A phenylalanine, following a proline and a tyrosine in a loop, is the landmark of this site on the target, a polymerase beta nucleotidyltransferase domain-containing protein. A minibinder of 94 residues faces the site with its second and third helices.

Target sequence: MSLPDKNRFGLTARDMQTLREIFDQYPEVKTVVVFGSRAKGTFAAGSDIDLAIMDRLKSEDVIRRIKSALDDSTLPYFVDLVGYHFLQDAAFKEHIDRVGVDLFCRGN

Starting binder: GPEEELEELERDLRRELEEFKEEFRRRFGDKFEEQLEEFERELLQIIQSILARLARDAAAGNETPEERKEKIEKAKKYFGKRMQNSMEDVAALQ

Predicted starting complex, target first:
């Protein structure tokens, strides 16, 4: 057991710390869920990280800024980051509602 | 064409994987061969996932040439990040 363990999403503690540190910089982001294959446990080693910000945001600007920060970090995954309340597709929202698992929750 | 593009990408990624293995052995000798074998298995799976996704996207016909070029460049970037992180994880064990 010499290498870092991976959590249920297939992410290491370093991966999770990178995500938390970035989300912590944006006070309006309080709840981020993982959806898609990593939420369902069907991911492959190369699978994207599919994330949804569940908060009602004033604009998509914060989503763009977080995507840029993730791309500049050491995180070695494609991250598909969406804002739940900007989505127009009801089936997509229903998927997130059904399979979404909390990844980041800002403390009370 | 699209098929030739994917064949070239696979060759490029496999070459990078072999270079990673050589650098890994240069840096750590044979001390961490079990870890290297695990990294190789994972990196080969990542290559296949990248190629499968790009093939699926090409078949769907919904991407511009610029979007496809960006996807390929990002795939190479993230593959490189994965190899670098693996090297650093082993370095931390020393």
């Amino acid at each position: 057991m010499s290498l870092p363990d991976k959590n249920r999403f297939g992410l290491t503690a370093r991966d999770m710390q990178t995500l938390r540190e970035i989300f912590d910089q944006y006070p309006e982001v309080k709840t981020v869920v993982v959806f898609g294959s990593r939420a369902k446990g069907t991911f492959a080693a190369g699978s994207d990280i599919d994330l949804a910000i569940m908060d009602r945001l004033k604009s998509e600007d914060v989503i763009r800024r977080i995507k840029s920060a993730l791309d500049d970090s050491t995180l070695p995954y494609f991250v598909d980051l969406v804002g739940y309340h900007f989505l127009q597709d009801a089936a997509f929202k229903e998927h997130i509602d059904r399979v979404g698992v909390d990844l980041f929750c800002r403390g009370n | 064409g699209p098929e030739e593009e994917l064949e070239e990408l696979e060759r490029d990624l496999r070459r990078e994987l072999e270079e990673f293995k050589e650098e890994f052995r240069r840096r750590f000798g044979d001390k961490f061969e079990e870890q290297l074998e695990e990294f190789e298995r994972e990196l080969l799976q990542i290559i296949q996932s990248i190629l499968a996704r790009l093939a699926r996207d090409a078949a769907a016909g919904n991407e511009t040439p610029e979007e496809r070029k960006e996807k390929i460049e990002k795939a190479k970037k993230y593959f490189g990040k994965r190899m670098q992180n693996s090297m650093e994880d082993v370095a931390a064990l020393q």

Every structure and outcome here is a computed prediction, with nothing measured at the bench. Each trial alters the baseline, the best design so far, which at first is the starting binder.

Would you expect A to W at position 75, together with D to F at position 89, to help this binder engage the target?

Prediction: No, it should hinder engagement severely. In the baseline's third helix, A75 grazes target F78, while D89 rests on target P4 and forms a salt bridge with target R14. The variant cannot be placed reliably, so its contacts are unknown. Added bulk and a lost charge pair are both plausible causes.

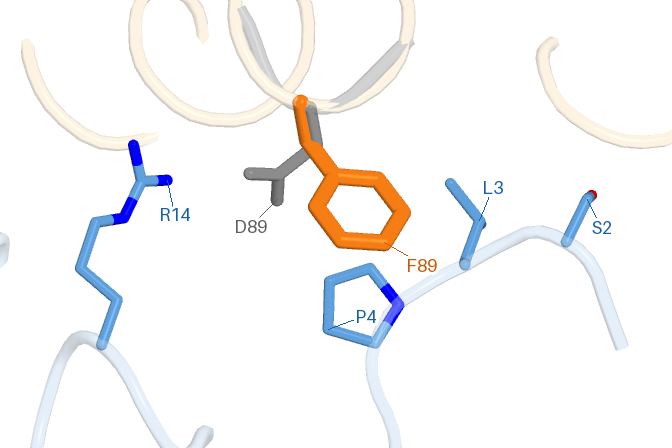
D to F at position 89, overlaid on the baseline pose near target S2, L3, P4 and R14, with the old side chain gray, the new one orange and target residues blue. Dashes in these pictures mark polar contacts in a single prediction; the discussion ignores those that don't recur across predictions.

Quick sanity check on L to N at position 93: gain, loss, or wash?

Prediction: Loss. Near the binder's end, L93 lies against target S2, whereas asparagine only brushes target M1 and S2. Binder N85 also loses a backbone hydrogen bond to target R14. Leucine's larger nonpolar surface may cover this edge better.

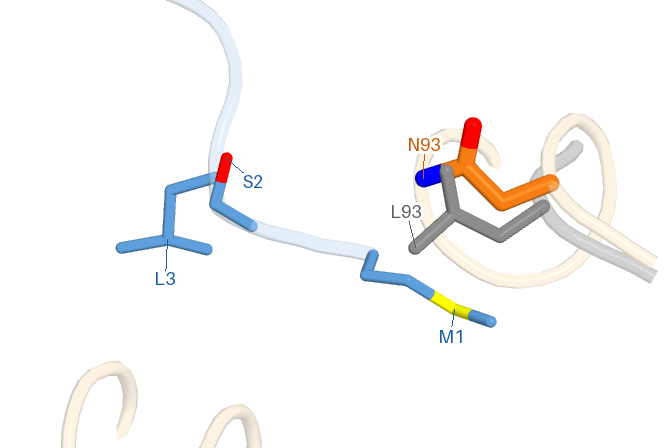
L to N at position 93, beside target M1, S2 and L3.

Would the variant with R to I at position 53 bind the target better or worse than the baseline?

Prediction: Worse. From the second helix, R53 forms a salt bridge with target D48 and leans on target F78. Isoleucine keeps neither contact, probably because it lacks both the charge and the reach.

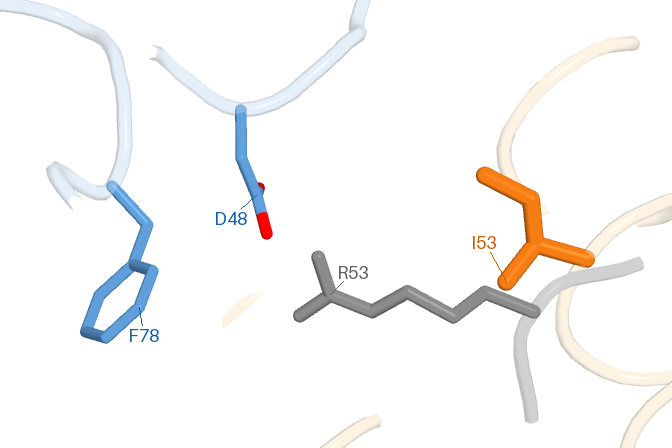
R to I at position 53, with target D48 and F78.

What's E to L at position 38 likely to do to binding?

Prediction: Likely nothing. E38, in the binder's second helix, only skims target L3, and leucine finds no lasting contact. Little seems to be at stake here, and the baseline keeps its glutamate.

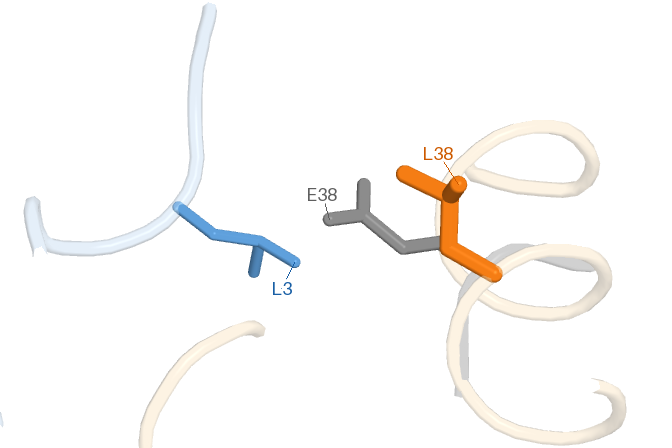
E to L at position 38, near target L3.

Could R to A at position 82 cost the binder some of its grip on the target?

Prediction: No, the modelled grip tightens, and this becomes the baseline. In the third helix, R82 touches target P76 and Y77 and hydrogen bonds to the backbone of target A45, but its positive charge sits close to target K6. Alanine keeps only the proline contact, while binder Q45 and K71 gain contacts with target A45 and F78, respectively. Relief from repulsion or crowding may outweigh the lost bond.

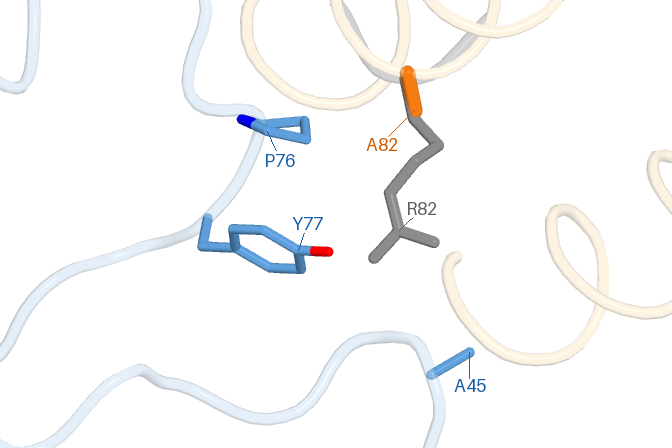
R to A at position 82, with target A45, P76 and Y77.

Would you expect A to V at position 82, plus V to A at position 90, to help the binder engage?

Prediction: No, it should hinder engagement greatly. V82 still meets target P76, while A90 gives up a faint touch on target L3. The salt bridge from binder E42 to target K6 disappears, as does the contact of binder S49 with target G46. This trial alone cannot divide the blame.

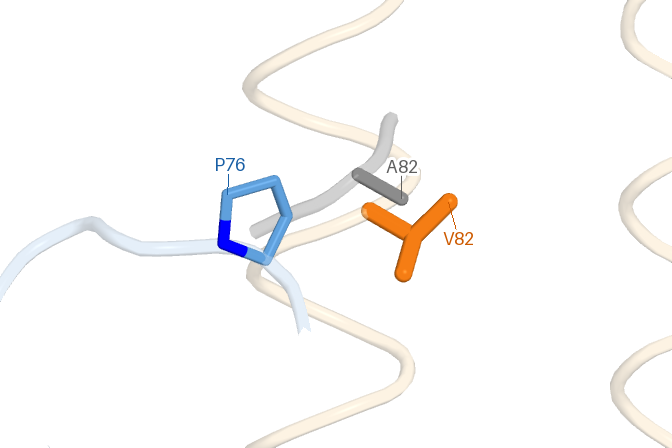
A to V at position 82, against target P76.

A quick check on A to M at position 75 with E to Y at position 88: gain, loss, or wash?

Prediction: Loss. In this baseline A75 sits against target F78, a contact methionine fails to hold, and binder R53 and K71 lose that ring too. Binder Y88 merely grazes target R14, where the glutamate has no steady partner. Poorer packing around the ring is a reasonable suspect.

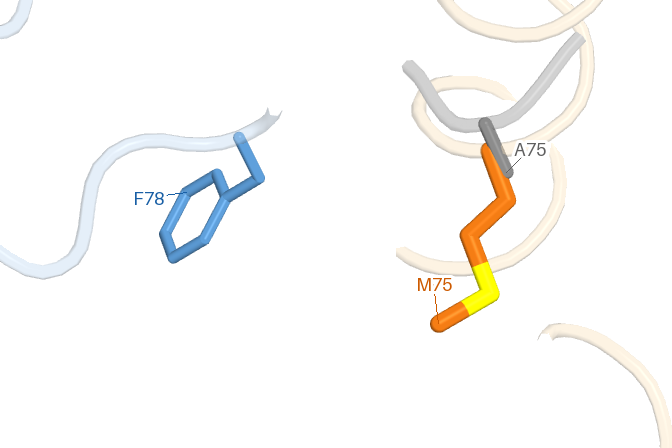
A to M at position 75, beside target F78.

Would a variant with R to K at position 41 and Y to F at position 78 bind better or worse than the baseline?

Prediction: Neither; about the same, so the pair is not kept. Neither residue at binder position 41 holds the target. At binder position 78, the ring still covers target P76, Y77 and F78, but without its hydroxyl it touches target D71 instead of hydrogen bonding. Binder K77 also loses its salt bridge to that aspartate. Both polar links appear dispensable in this setting.

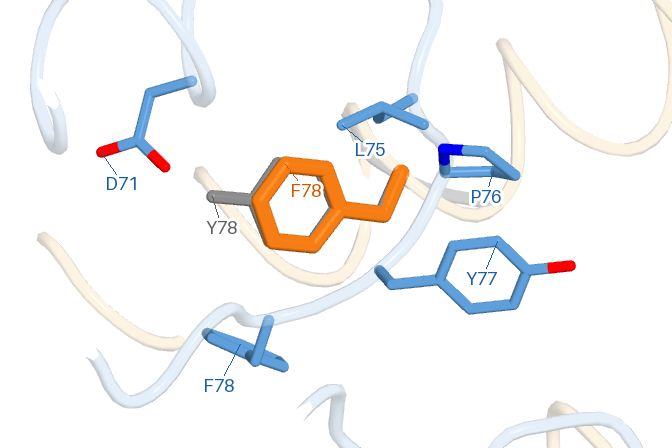
Y to F at binder position 78, among target D71, L75, P76, Y77 and F78.

What's A to V at position 82, on its own, likely to do to binding?

Prediction: Likely diminish it. Valine maintains contact with target P76, yet binder E42 loses target K6, and binder I46 and S49 lose target G46. The branched side chain may wedge the second helix away from the target. The drop is smaller than when V to A at position 90 accompanies it, suggesting that change carries its own cost.

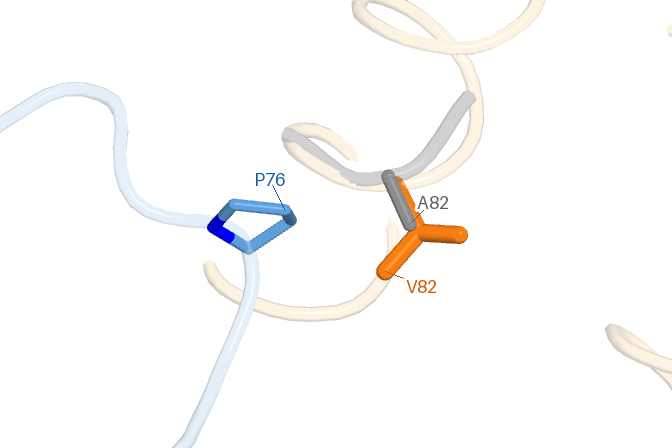
A to V at position 82 as a single change, with target P76.

Could A to M at position 75, by itself, cost the binder some grip?

Prediction: Yes, the computed grip loosens. Binder positions 75 and 71 again lose contact with target F78, now with position 88 unchanged. Although methionine is nonpolar, it seems too long for a spot where alanine's methyl group fits against the ring.

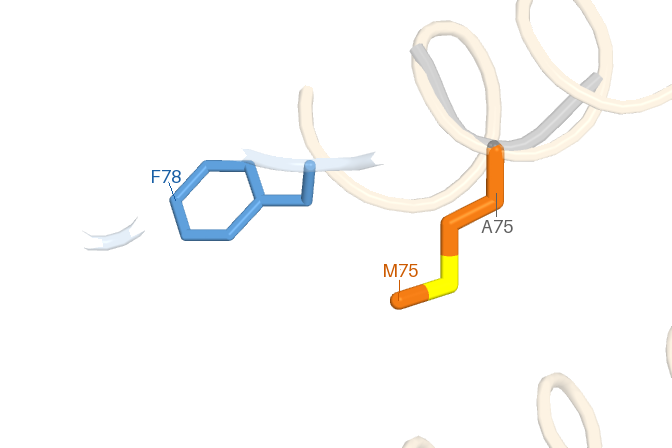
A to M at position 75 as a single change, with target F78.

Would you expect K to F at position 77 to help the binder engage the target?

Prediction: No, it should hinder engagement. From the third helix, K77 makes salt bridges with target D71 and D72 and a hydrogen bond to the D71 backbone. Phenylalanine can do neither and only brushes target D71 and S73. Binder K81 loses its bond to that backbone as well. This acidic patch apparently suits a positive charge better than a ring.

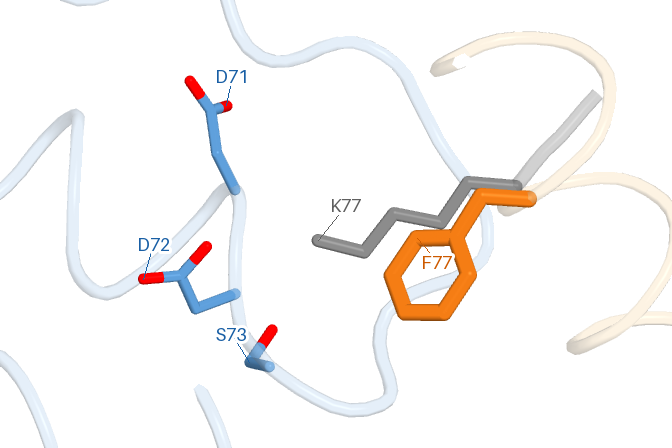
K to F at position 77, near target D71, D72 and S73.

Quick sanity check on Q to V at position 35: gain, loss, or wash?

Prediction: Wash. Early in the second helix, glutamine rests on target L3, and valine rests on target M1 instead. One contact at the target's N terminus seems to substitute for another, and the baseline stands.

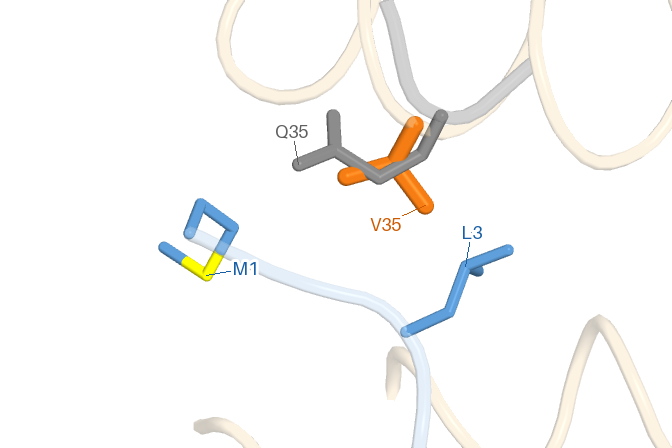
Q to V at position 35, with target M1 and L3.

Would the variant with D to Q at position 89 bind better or worse than the baseline?

Prediction: Worse. Glutamine preserves the contact with target P4 but, being neutral, forfeits the salt bridge with target R14. Binder N85 also stops lying against that arginine. Binder E88 picks up a salt bridge to it, which apparently does not compensate, so the placement of the negative charge may matter.

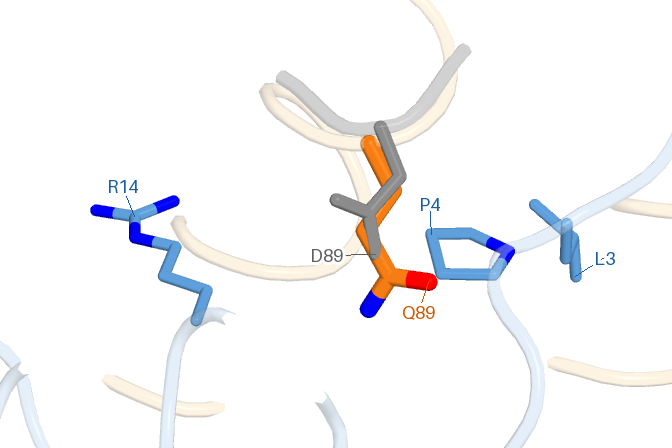
D to Q at position 89, beside target L3, P4 and R14.

What's I to T at position 46 likely to do to binding?

Prediction: Likely enhance it, and the change joins the baseline. In the second helix, isoleucine touches target A45 and G46, while the smaller threonine touches only G46. Its neighbors gain, however: binder Q45 and S49 hydrogen bond to the backbone of target A45, and binder E42 settles against that alanine. Less bulk probably lets the helix fit this loop more closely.

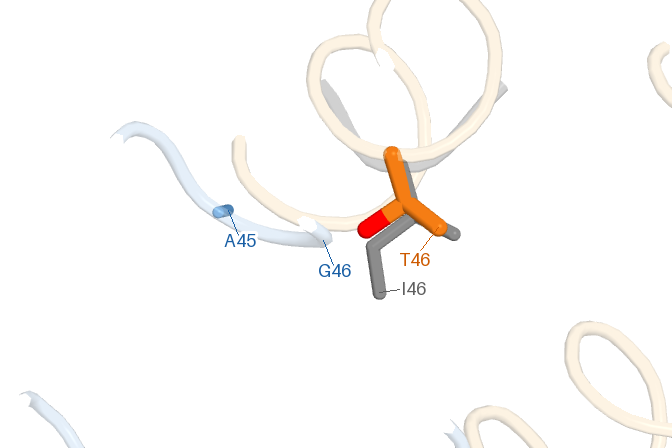
I to T at binder position 46, against target A45 and G46.

Could F to W at position 39, with A to T at position 82, cost the binder some of its grip?

Prediction: Yes, the modelled grip loosens sharply. Tryptophan meets target L3 as phenylalanine does, but threonine scarcely retains alanine's contact with target P76. Binder K77 loses its salt bridges to target D71 and D72, although binder K74 gains one to D71. Threonine is branched like valine, which casts suspicion on position 82, but the larger ring could contribute too.

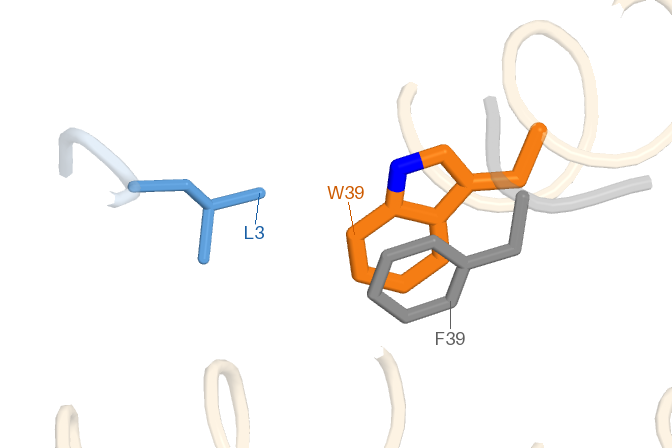
F to W at position 39, beside target L3.

Would you expect K to E at position 81 and N to D at position 85 to help engagement?

Prediction: No, they should hinder it badly. Binder K81 hydrogen bonds to the backbone of target D71, S73 and L75, and binder N85 to that of target T74. Carboxylates cannot donate such bonds. Both new acids pair with target R14 instead, the binder shifts, and its E42 loses target K6. The new salt bridges seem a poor trade for that backbone network.

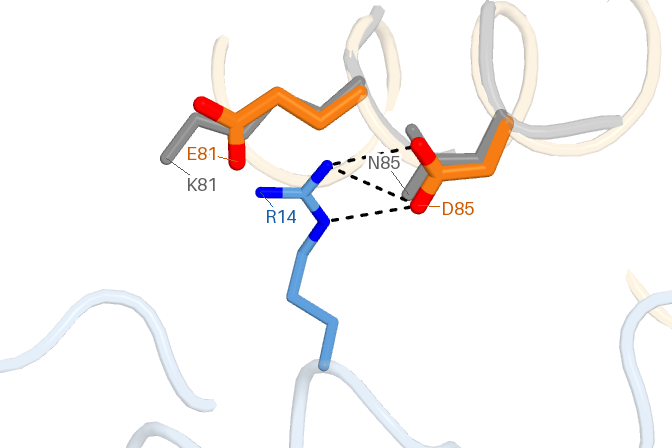
K to E at position 81 and N to D at position 85, near target R14, with the old binder overlaid on the new pose.

A quick check on F to V at position 32 with Y to N at position 78: gain, loss, or wash?

Prediction: Wash, and neither is carried forward. In a binder loop, V32 reaches target M1, where phenylalanine has no steady contact. Binder N78 gives up target D71 and F78 but stays on target P76 and Y77, adding a hydrogen bond to the Y77 backbone. Binder K77 loses both salt bridges while binder K74 gains one with target D71. Gains and losses may simply cancel.

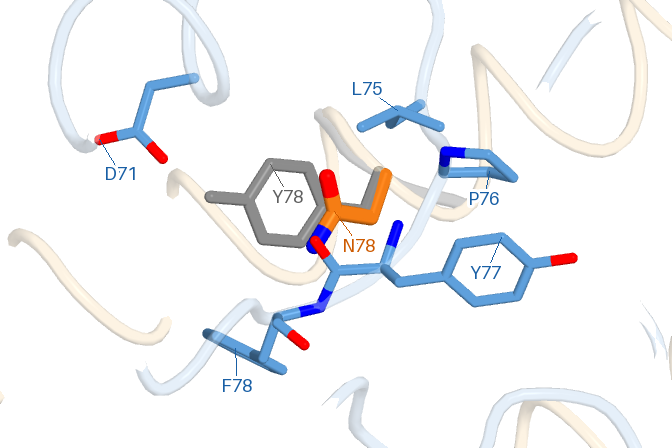
Y to N at binder position 78, among target D71, L75, P76, Y77 and F78.

Would a variant with F to I at position 39 and I to F at position 50 bind better or worse than the baseline?

Prediction: Better, and both changes are kept. In the second helix, I39 preserves the contact with target L3. At position 50, where isoleucine has no stable contact, phenylalanine reaches target G46 and F78. Binder E38 and K81 also gain packing against target L3 and S73, respectively. The added ring is an appealing explanation, though neither change is tested alone.

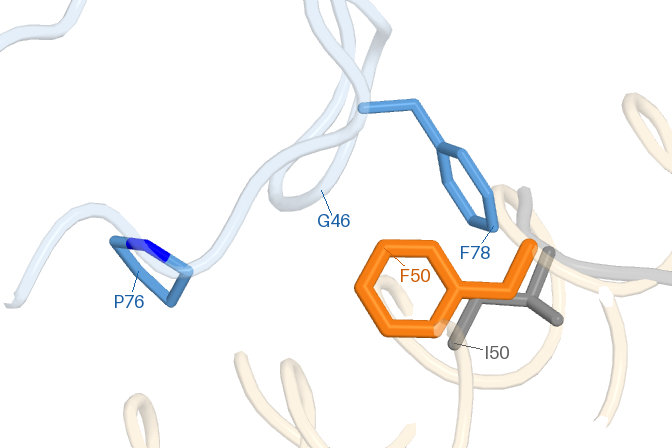
I to F at position 50, with target G46, P76 and F78.

The best design overall combines R to A at position 82, I to T at position 46, F to I at position 39 and I to F at position 50. It is predicted to bind far better than the start, and its interface is modelled with confidence.

Final binder: GPEEELEELERDLRRELEEFKEEFRRRFGDKFEEQLEEIERELLQTIQSFLARLARDAAAGNETPEERKEKIEKAKKYFGKAMQNSMEDVAALQ

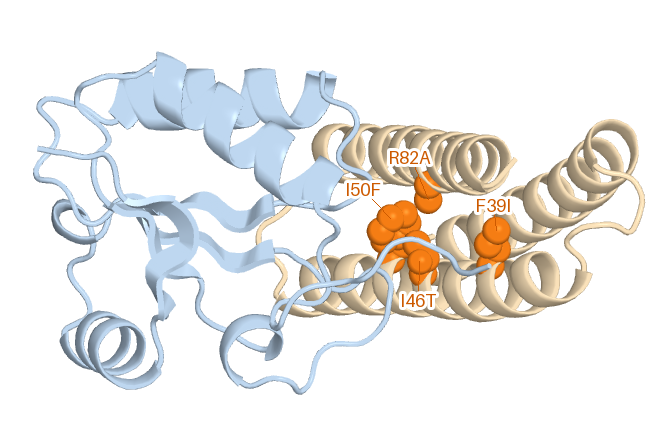
The final complex, with the target pale blue, the binder pale orange and the side chains that differ from the start as orange spheres.

The predictions favor a binder that fits closely around target P76, Y77 and F78. That means alanine at binder positions 75 and 82, where every larger residue tried belongs to a poorer design, and phenylalanine at 50, at least alongside isoleucine at 39 against target L3. At binder position 46, threonine is preferred to isoleucine, apparently because it lets neighbors bond to the backbone of target A45.

Around this center, the predictions favor specific polar partners: binder R53 for target D48 and D80, binder K77 for target D71 and D72, and binder D89 for target R14. Binder K81 and N85, tested only as a pair, supply hydrogen bond donors to the target's backbone. Binder positions 35, 38 and 78 tolerate the replacements tried, although 78 changes only in company. The things to avoid are bulk at 75 or 82, a positive charge close to target K6, neutral replacements at 53, 77 or 89, acids at both 81 and 85, and a short polar residue in place of binder L93.